# Fitting a nanobody to a papain-family peptidase

How does a binder grip a surface that is part grease and part charge? Our target, a peptidase C1A papain C-terminal domain-containing protein from Chelicerata, offers aromatic and aliphatic side chains, accessible backbone, and acids close to arginines. Our nanobody has to accommodate them all.

The target sequence is: MWRGRVPANEDDIIQEIYANGPVQALILVKEDFFLYRSGVYKIMRISETLPSEFRRSGWHSVSILGWGVDRSQYRPIKNWLCANSWGHGWGENGYFRIVRGEDESQIESFVLAVWG

The starting nanobody is: DVQLQESGGGLVQAGGSLRLSCAASGSTSKLQERGWWRQAPGKEREFVARILVSVLIDLADSVKGRFTISIDSAENTLALQMNRLKPEDTAVYYCFAEALREYWGQGTQVTVSS

Structure prediction before any mutation:
């Protein structure tokens, strides 16, 4: 069953997932995302300094399954845990982690709840 | 609320194995993360292993290849299998869980003698 759009902020998304399970998000995919292998993704900012009219990647739908904090590094990194649809050979066995709380790739801007 | 209780600690010779268990009670169905941290005397608590959203397993570099983390079929018991133990693994091991807040066990002592 479809409920509607989750307000575009970290805490409301967390509360929605906690209460009702995974949500869908539209993210703005750029070229470096195709090369993601592991860890907590954050877009490289080099492409924003390039002149000329480039076509950026398009919008892509992913599932946000949950949230966490990557504590394997000296500085903790807040993340979303997401499922992609590009097969188990991409990313972390078909999953990826992406920075949480910064609207990275607009992951927190267009979030939709789906529940029964 | 979630309550965590560790067991399985003890004294073991270097090269040996131990299996730690963490029994969880209370509202465990919405936990996002379950894991293990450890604290050696005079040191800060450090990450050992976790399971995130029942899908992603992370291990600290110092224990990769030696430790295995799993959730028991009973669903309320988290396990840490520790093989080829070294004296530097000596620490109090804490069970950890998180959803909207953090939950910690009281700790279990692991001592690895040379």
């Amino acid at each position: 069953m479809w409920r509607g759009r989750v307000p575009a902020n970290e805490d409301d998304i967390i509360q929605e997932i906690y209460a009702n399970g995974p949500v869908q998000a539209l993210i703005l995919v750029k070229e470096d995302f195709f090369l993601y292998r592991s860890g907590v993704y954050k877009i490289m900012r080099i492409s924003e300094t390039l002149p000329s009219e480039f076509r950026r990647s398009g919008w892509h739908s992913v599932s946000i399954l949950g949230w966490g904090v990557d504590r394997s590094q000296y500085r903790p990194i807040k993340n979303w845990l997401c499922a992609n649809s590009w097969g188990h050979g991409w990313g972390e066995n078909g999953y990826f982690r992406i920075v949480r709380g910064e609207d990275e790739s607009q992951i927190e801007s267009f979030v939709l709840a789906v529940w029964g | 609320d979630v309550q965590l209780q560790e067991s399985g600690g003890g004294l073991v010779q270097a090269g040996g194995s131990l299996r730690l268990s963490c029994a969880a009670s209370g509202s465990t169905s919405k936990l996002q993360e379950r894991g293990w941290w450890r604290q050696a005397p005079g040191k800060e608590r450090e990450f050992v292993a976790r399971i995130l959203v029942s899908v992603l397993i992370d291990l600290a570099d110092s224990v990769k290849g030696r430790f295995t983390i799993s959730i028991d079929s009973a669903e309320n018991t988290l396990a840490l299998q520790m093989n080829r133990l070294k004296p530097e693994d000596t620490a109090v091991y804490y069970c950890f869980a998180e959803a909207l807040r953090e939950y910690w066990g009281q700790g279990t002592q692991v001592t690895v003698s040379s």

Every structure and outcome here is a computed prediction, and none comes from an assay. Numbering is sequential along each chain, with no antibody scheme.

At the start, the nanobody's CDR1 and CDR3 loops meet target Tyr18 and Trp67, while CDR2 reaches the strands bearing target Leu81, Tyr95 and Arg97. Each candidate mutates one nanobody residue in the baseline, our best design so far, and only improvements carry forward.

## Valine 53 to tyrosine

Val53, in CDR2, packs against target Leu65 and Leu81. The mutation is predicted to compromise affinity. Tyrosine adds target Gly66 and a hydrogen bond to the Leu65 backbone, but binder Leu52 and Leu56 each lose a contact, so the ring may disturb its own loop.

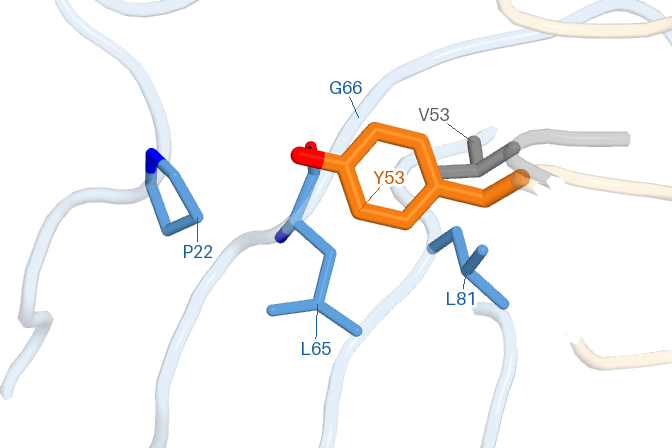
Valine 53 to tyrosine near target Leu65, Gly66 and Leu81, with the old side chain gray, the new one orange and target residues blue. The close-ups each come from a single predicted structure, whose polar contacts are dashed; the text follows the consensus of the predictions, so the two can differ.

## Leucine 52 to proline

Next door, Leu52 rests on target Leu81. Proline is likely a major setback. No reliable bound arrangement emerges, perhaps because proline restricts the backbone that shapes CDR2.

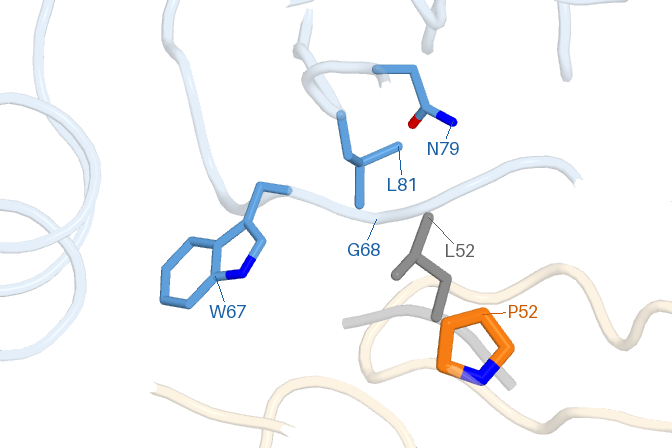
Leucine 52 to proline near target Trp67 and Leu81.

## Leucine 56 to tryptophan

Leu56, also in CDR2, lies against target Glu92 and Arg97. Under this mutation, predicted binding is essentially unaffected. Tryptophan reaches target Leu81 and hydrogen-bonds to Glu92, but binder Gln32 loses a hydrogen bond and Asp58 a salt bridge, which may cancel the gain.

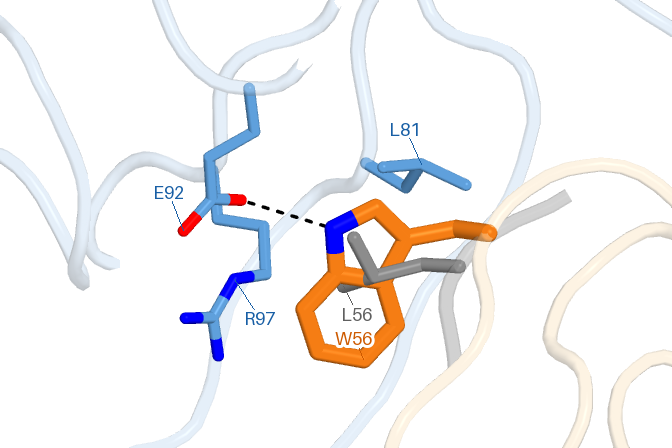
Leucine 56 to tryptophan near target Leu81, Glu92 and Arg97.

## Valine 53 to glutamine

We return to Val53, against target Leu65 and Leu81. With glutamine in place, the binder is expected to match the baseline. It makes the same contacts as tyrosine while sparing its neighbors' packing, suggesting that the backbone hydrogen bond brings little net benefit.

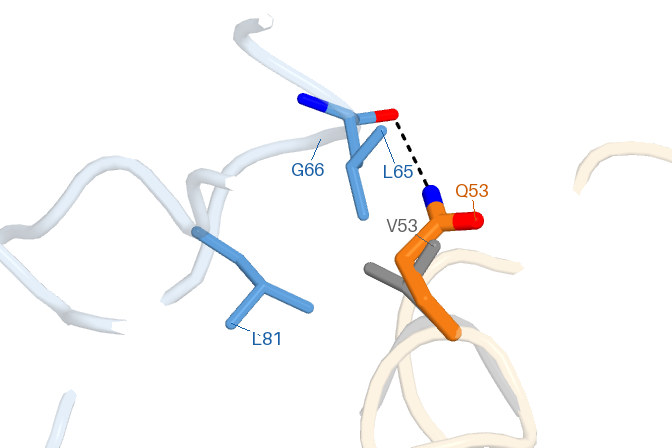
Valine 53 to glutamine near target Leu65, Gly66 and Leu81.

## Valine 55 to glycine

Val55, in CDR2, touches target Tyr95. The mutation boosts predicted affinity and enters the baseline. Glycine makes no lasting contact, but binder Ser54 now meets target Leu81 and Tyr95 as Leu52 and Val53 give up their packing. Glycine's backbone freedom probably lets the loop settle differently.

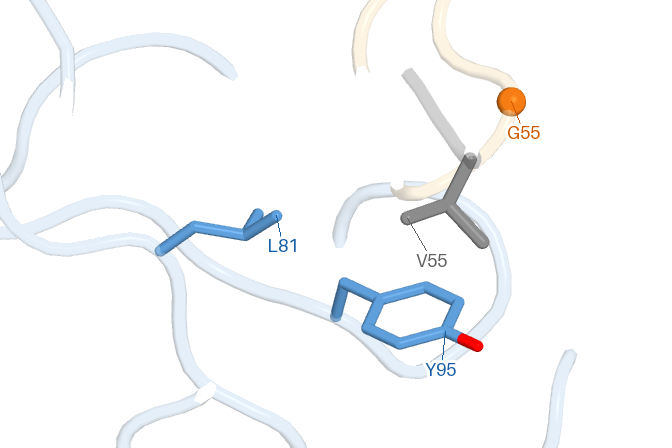
Valine 55 to glycine near target Leu81 and Tyr95.

## Serine 54 to aspartate

Ser54 now sits against target Leu81 and Tyr95. Aspartate is likely a severe setback. The model finds no convincing complex, plausibly because burying a charge on this nonpolar patch means stripping away its water.

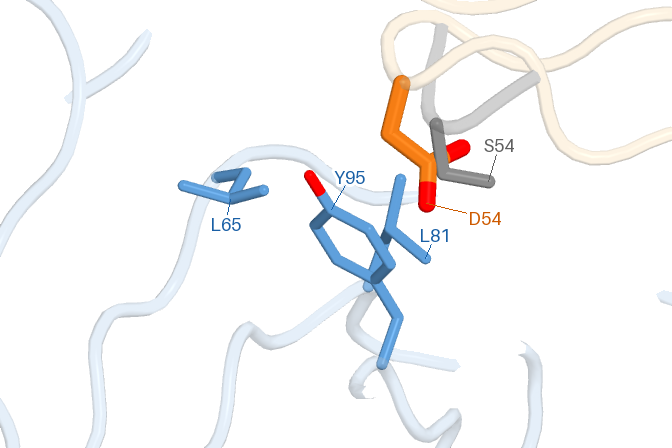
Serine 54 to aspartate near target Leu81 and Tyr95.

## Alanine 99 to serine

In CDR3, Ala99 only grazes target Tyr18 and Trp67. With serine, modelled binding is about the same. The residue hydrogen-bonds to Trp67 through its backbone, which needs no hydroxyl, so the new side chain seems to add little.

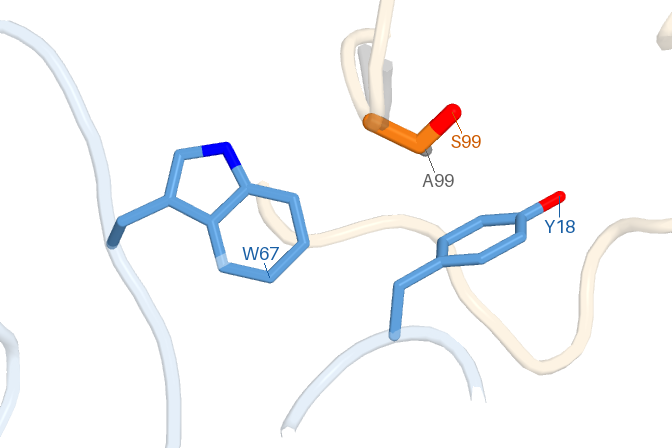
Alanine 99 to serine near target Tyr18 and Trp67.

## Leucine 52 to phenylalanine

In this baseline, Leu52 merely brushes target Arg97. Carrying phenylalanine, the binder is predicted to underperform the baseline badly. No dependable placement results. So faint a contact cannot explain that, though the ring may crowd the loop.

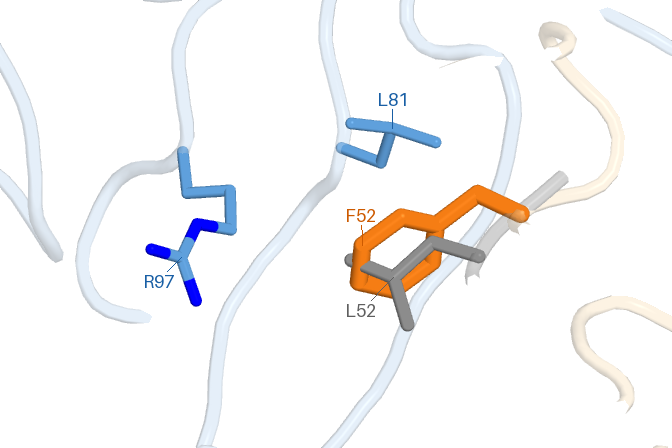
Leucine 52 to phenylalanine near target Leu81 and Arg97.

## Leucine 100 to arginine

Leu100, in CDR3, packs against target Tyr18 and Trp67. The mutation sharply compromises predicted affinity. Arginine keeps Tyr18 and hydrogen-bonds to target Gln15, but loses Trp67. A polar bond appears to be poor payment for that nonpolar packing.

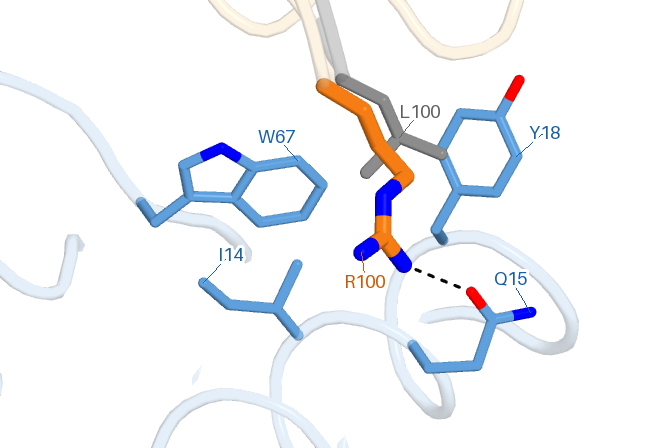
Leucine 100 to arginine near target Gln15, Tyr18 and Trp67.

## Serine 54 to valine

Back to Ser54, on target Leu81 and Tyr95. Valine is likely an improvement, and we carry it forward. It keeps both partners, presumably suiting them better than a hydroxyl does. Binder Leu56 also gains target Tyr95, while Leu52 packs against target Arg97 and Asp58 forms a salt bridge with it.

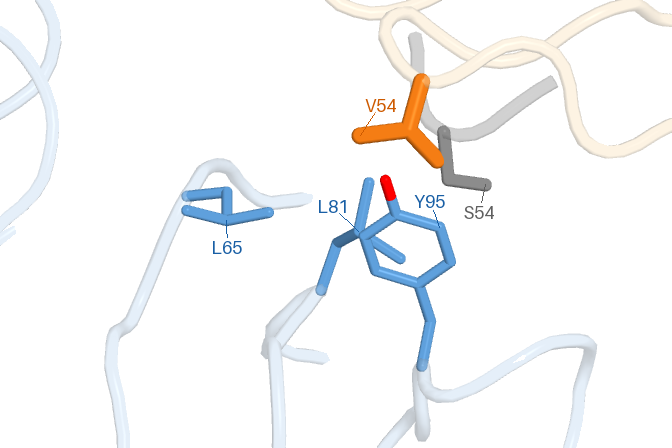
Serine 54 to valine near target Leu81 and Tyr95.

## Leucine 52 to phenylalanine, alongside Val54

Leu52 now rests against target Arg97. Under this mutation, predicted binding is much worse. The ring scarcely reaches target Leu81 or Arg97, and binder Asp58 loses its salt bridge, although Arg50 gains one. Two backgrounds now suggest that this position has little room for bulk.

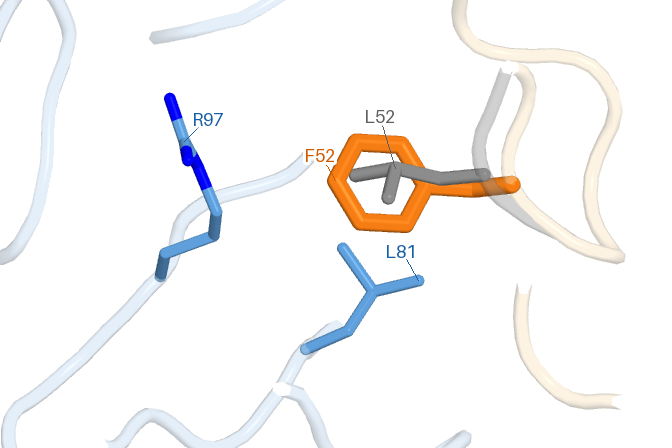
Leucine 52 to phenylalanine in the Val54 background, near target Leu81 and Arg97.

## Arginine 50 to asparagine

Arg50, in CDR2, hydrogen-bonds to the backbone of target Val69, close to the like-charged target Arg97. With asparagine in place, the binder is expected to underperform the baseline. Asparagine seems too short to keep the bond, and despite new contacts around target Arg71, binder Leu56 loses target Tyr95.

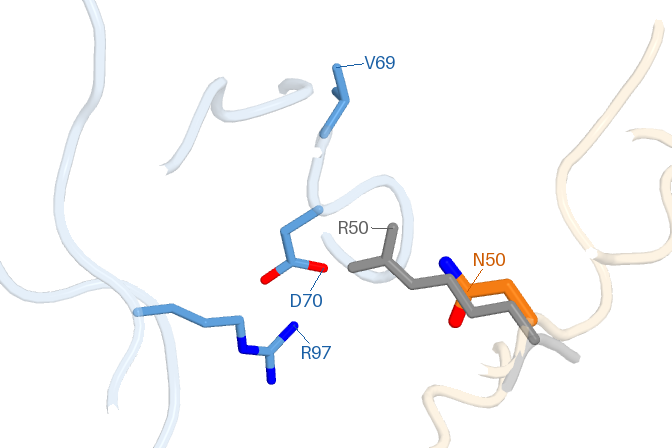
Arginine 50 to asparagine near target Val69, Asp70 and Arg97.

## Leucine 52 to valine

Again we take Leu52, against target Arg97. The mutation spares predicted affinity. Valine only skims target Leu81, so the Arg97 contact looks dispensable. A modest aliphatic side chain may matter here mainly for loop shape.

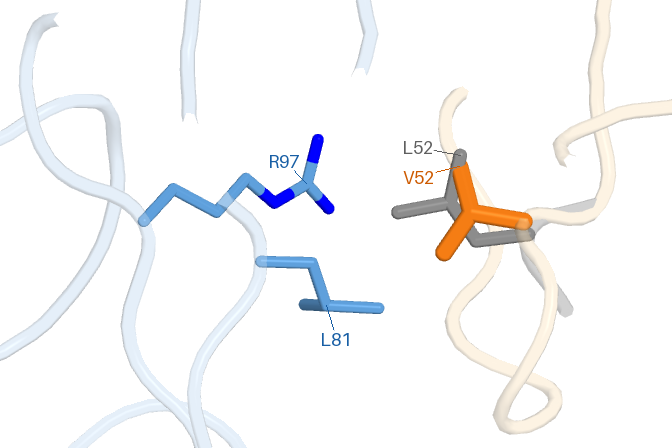
Leucine 52 to valine near target Leu81 and Arg97.

## Leucine 100 to glycine

Leu100 spans target Tyr18 and Trp67. Glycine is likely a large setback. It hardly touches Trp67, and binder Ala99 loses its backbone hydrogen bond to that residue. Removing the side chain probably leaves the aromatic patch uncovered.

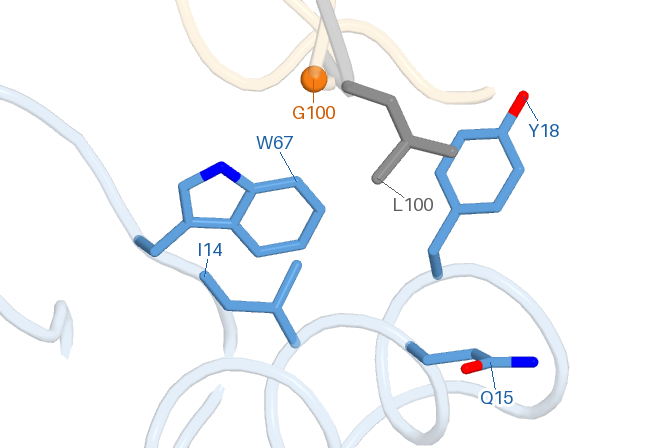
Leucine 100 to glycine near target Tyr18 and Trp67.

## Leucine 100 to phenylalanine

We stay with Leu100 and its target partners, Tyr18 and Trp67. With phenylalanine, computed binding is worse. The ring keeps both and adds target Ile14 and Gln15, so the contacts do not explain the decline. Leucine's shape may simply fit better.

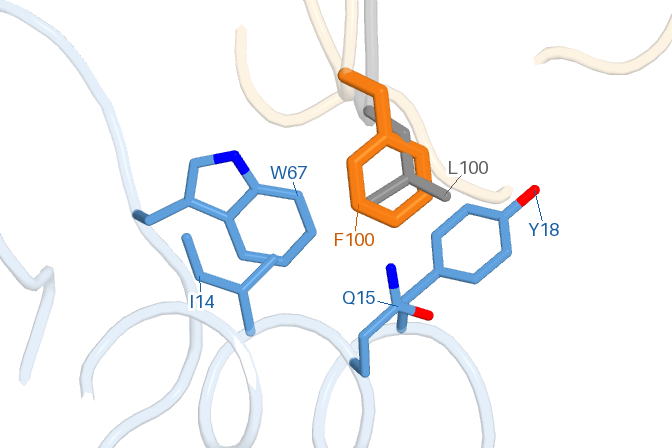
Leucine 100 to phenylalanine near target Ile14, Gln15, Tyr18 and Trp67.

## Glutamate 98 to arginine

Glu98, in CDR3, forms a salt bridge with target Arg71. With arginine in place, the binder is predicted to outperform the baseline, and replaces it. Arg98 packs against target Trp67 and hydrogen-bonds to its backbone, while binder Gln32, Ala99 and Leu100 gain packing nearby. This closer fit apparently outweighs the losses, which include salt bridges to Arg71 from both Glu98 and binder Glu102.

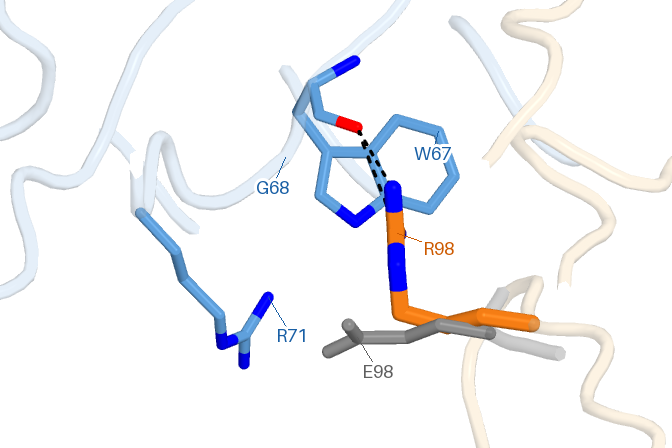
Glutamate 98 to arginine near target Trp67, Gly68 and Arg71.

## Arginine 50 to glutamine

Arg50 still bonds to the target's Val69 backbone, now near both target Arg71 and Arg97. The mutation compromises predicted affinity. Glutamine keeps that bond and removes the like charge, yet binder Lys30, Gln32 and Leu56 lose contacts as others form. Arginine may therefore help seat the whole binder, beyond supplying one bond.

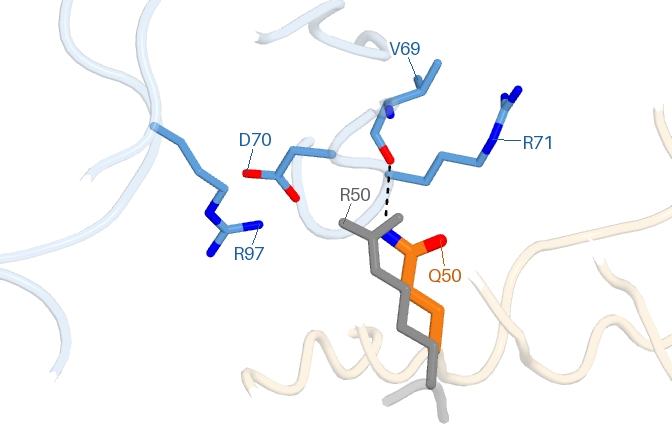
Arginine 50 to glutamine near target Val69, Arg71 and Arg97.

## Leucine 56 to proline

Leu56 now packs against target Glu92 and Tyr95. Proline is likely a serious setback. It loses Tyr95 and makes only glancing contacts with target Leu81, Glu92 and Arg97. Unlike leucine or tryptophan, it probably lacks the reach, and it may bend the loop.

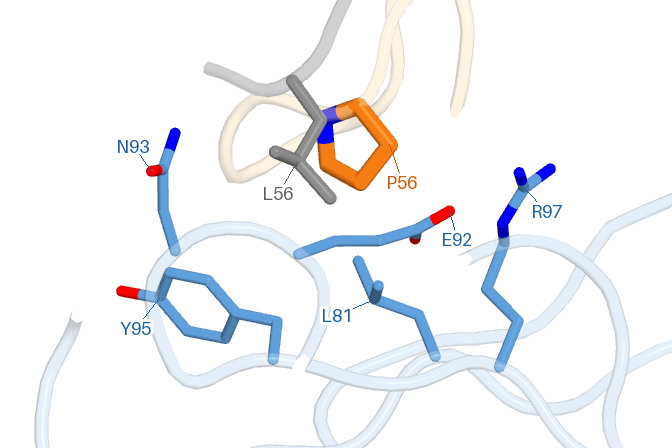
Leucine 56 to proline near target Leu81, Glu92, Tyr95 and Arg97.

## Arginine 50 to phenylalanine

Arg50 holds the backbone of target Val69, near the two target arginines. Under this mutation, modelled binding is far worse. Phenylalanine cannot supply the hydrogen bond, and binder Asp58 loses its salt bridge to target Arg97 while lying close to target Asp70. The ring seems to upset this polar network.

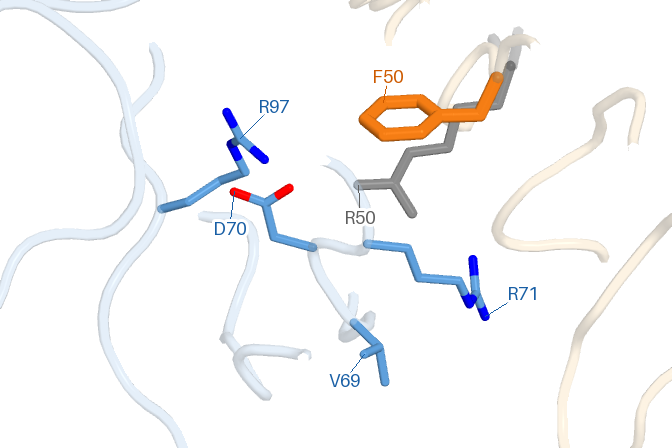
Arginine 50 to phenylalanine near target Val69, Asp70 and Arg97.

## What this target wants

Our best design combines valine 55 to glycine, serine 54 to valine and glutamate 98 to arginine. It is predicted to bind far better than the start, with a confidently modelled interface.

Its sequence is: DVQLQESGGGLVQAGGSLRLSCAASGSTSKLQERGWWRQAPGKEREFVARILVVGLIDLADSVKGRFTISIDSAENTLALQMNRLKPEDTAVYYCFARALREYWGQGTQVTVSS

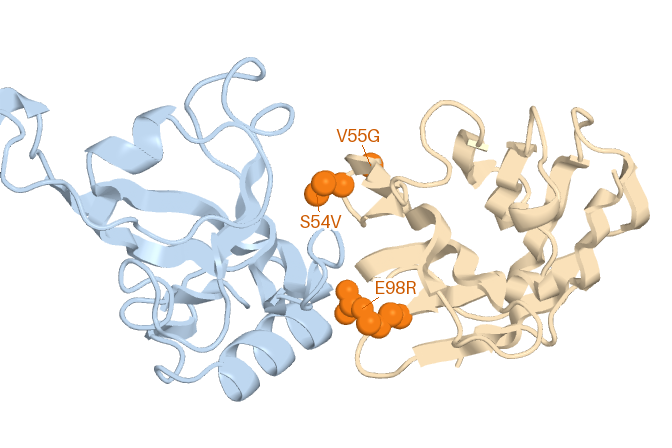
The final complex, with the target pale blue, the binder pale orange and the mutated side chains as orange spheres.

The predictions favor covering two nonpolar patches. At target Tyr18 and Trp67, they favor binder Leu100, with Arg98 alongside Trp67. At target Leu81 and Tyr95, they favor a small hydrophobic residue at binder position 54, flexible Gly55, and a side chain with leucine's reach at 56.

Polar contacts complete the modelled interface. Binder Lys30, Gln32, Arg50 and Arg98 bond to target backbone, Asp58 pairs with target Arg97, and framework Trp37 rests on target Arg71. Of these, only positions 50 and 98 are varied here, and both favor arginine despite the target's own positive charges.

The predictions argue against proline at binder positions 52 and 56, aromatic rings at 50, 52 and 53, aspartate at 54, and making Leu100 charged, tiny or aromatic. Extra contacts help, in these models, only when the rest of the binder stays well seated.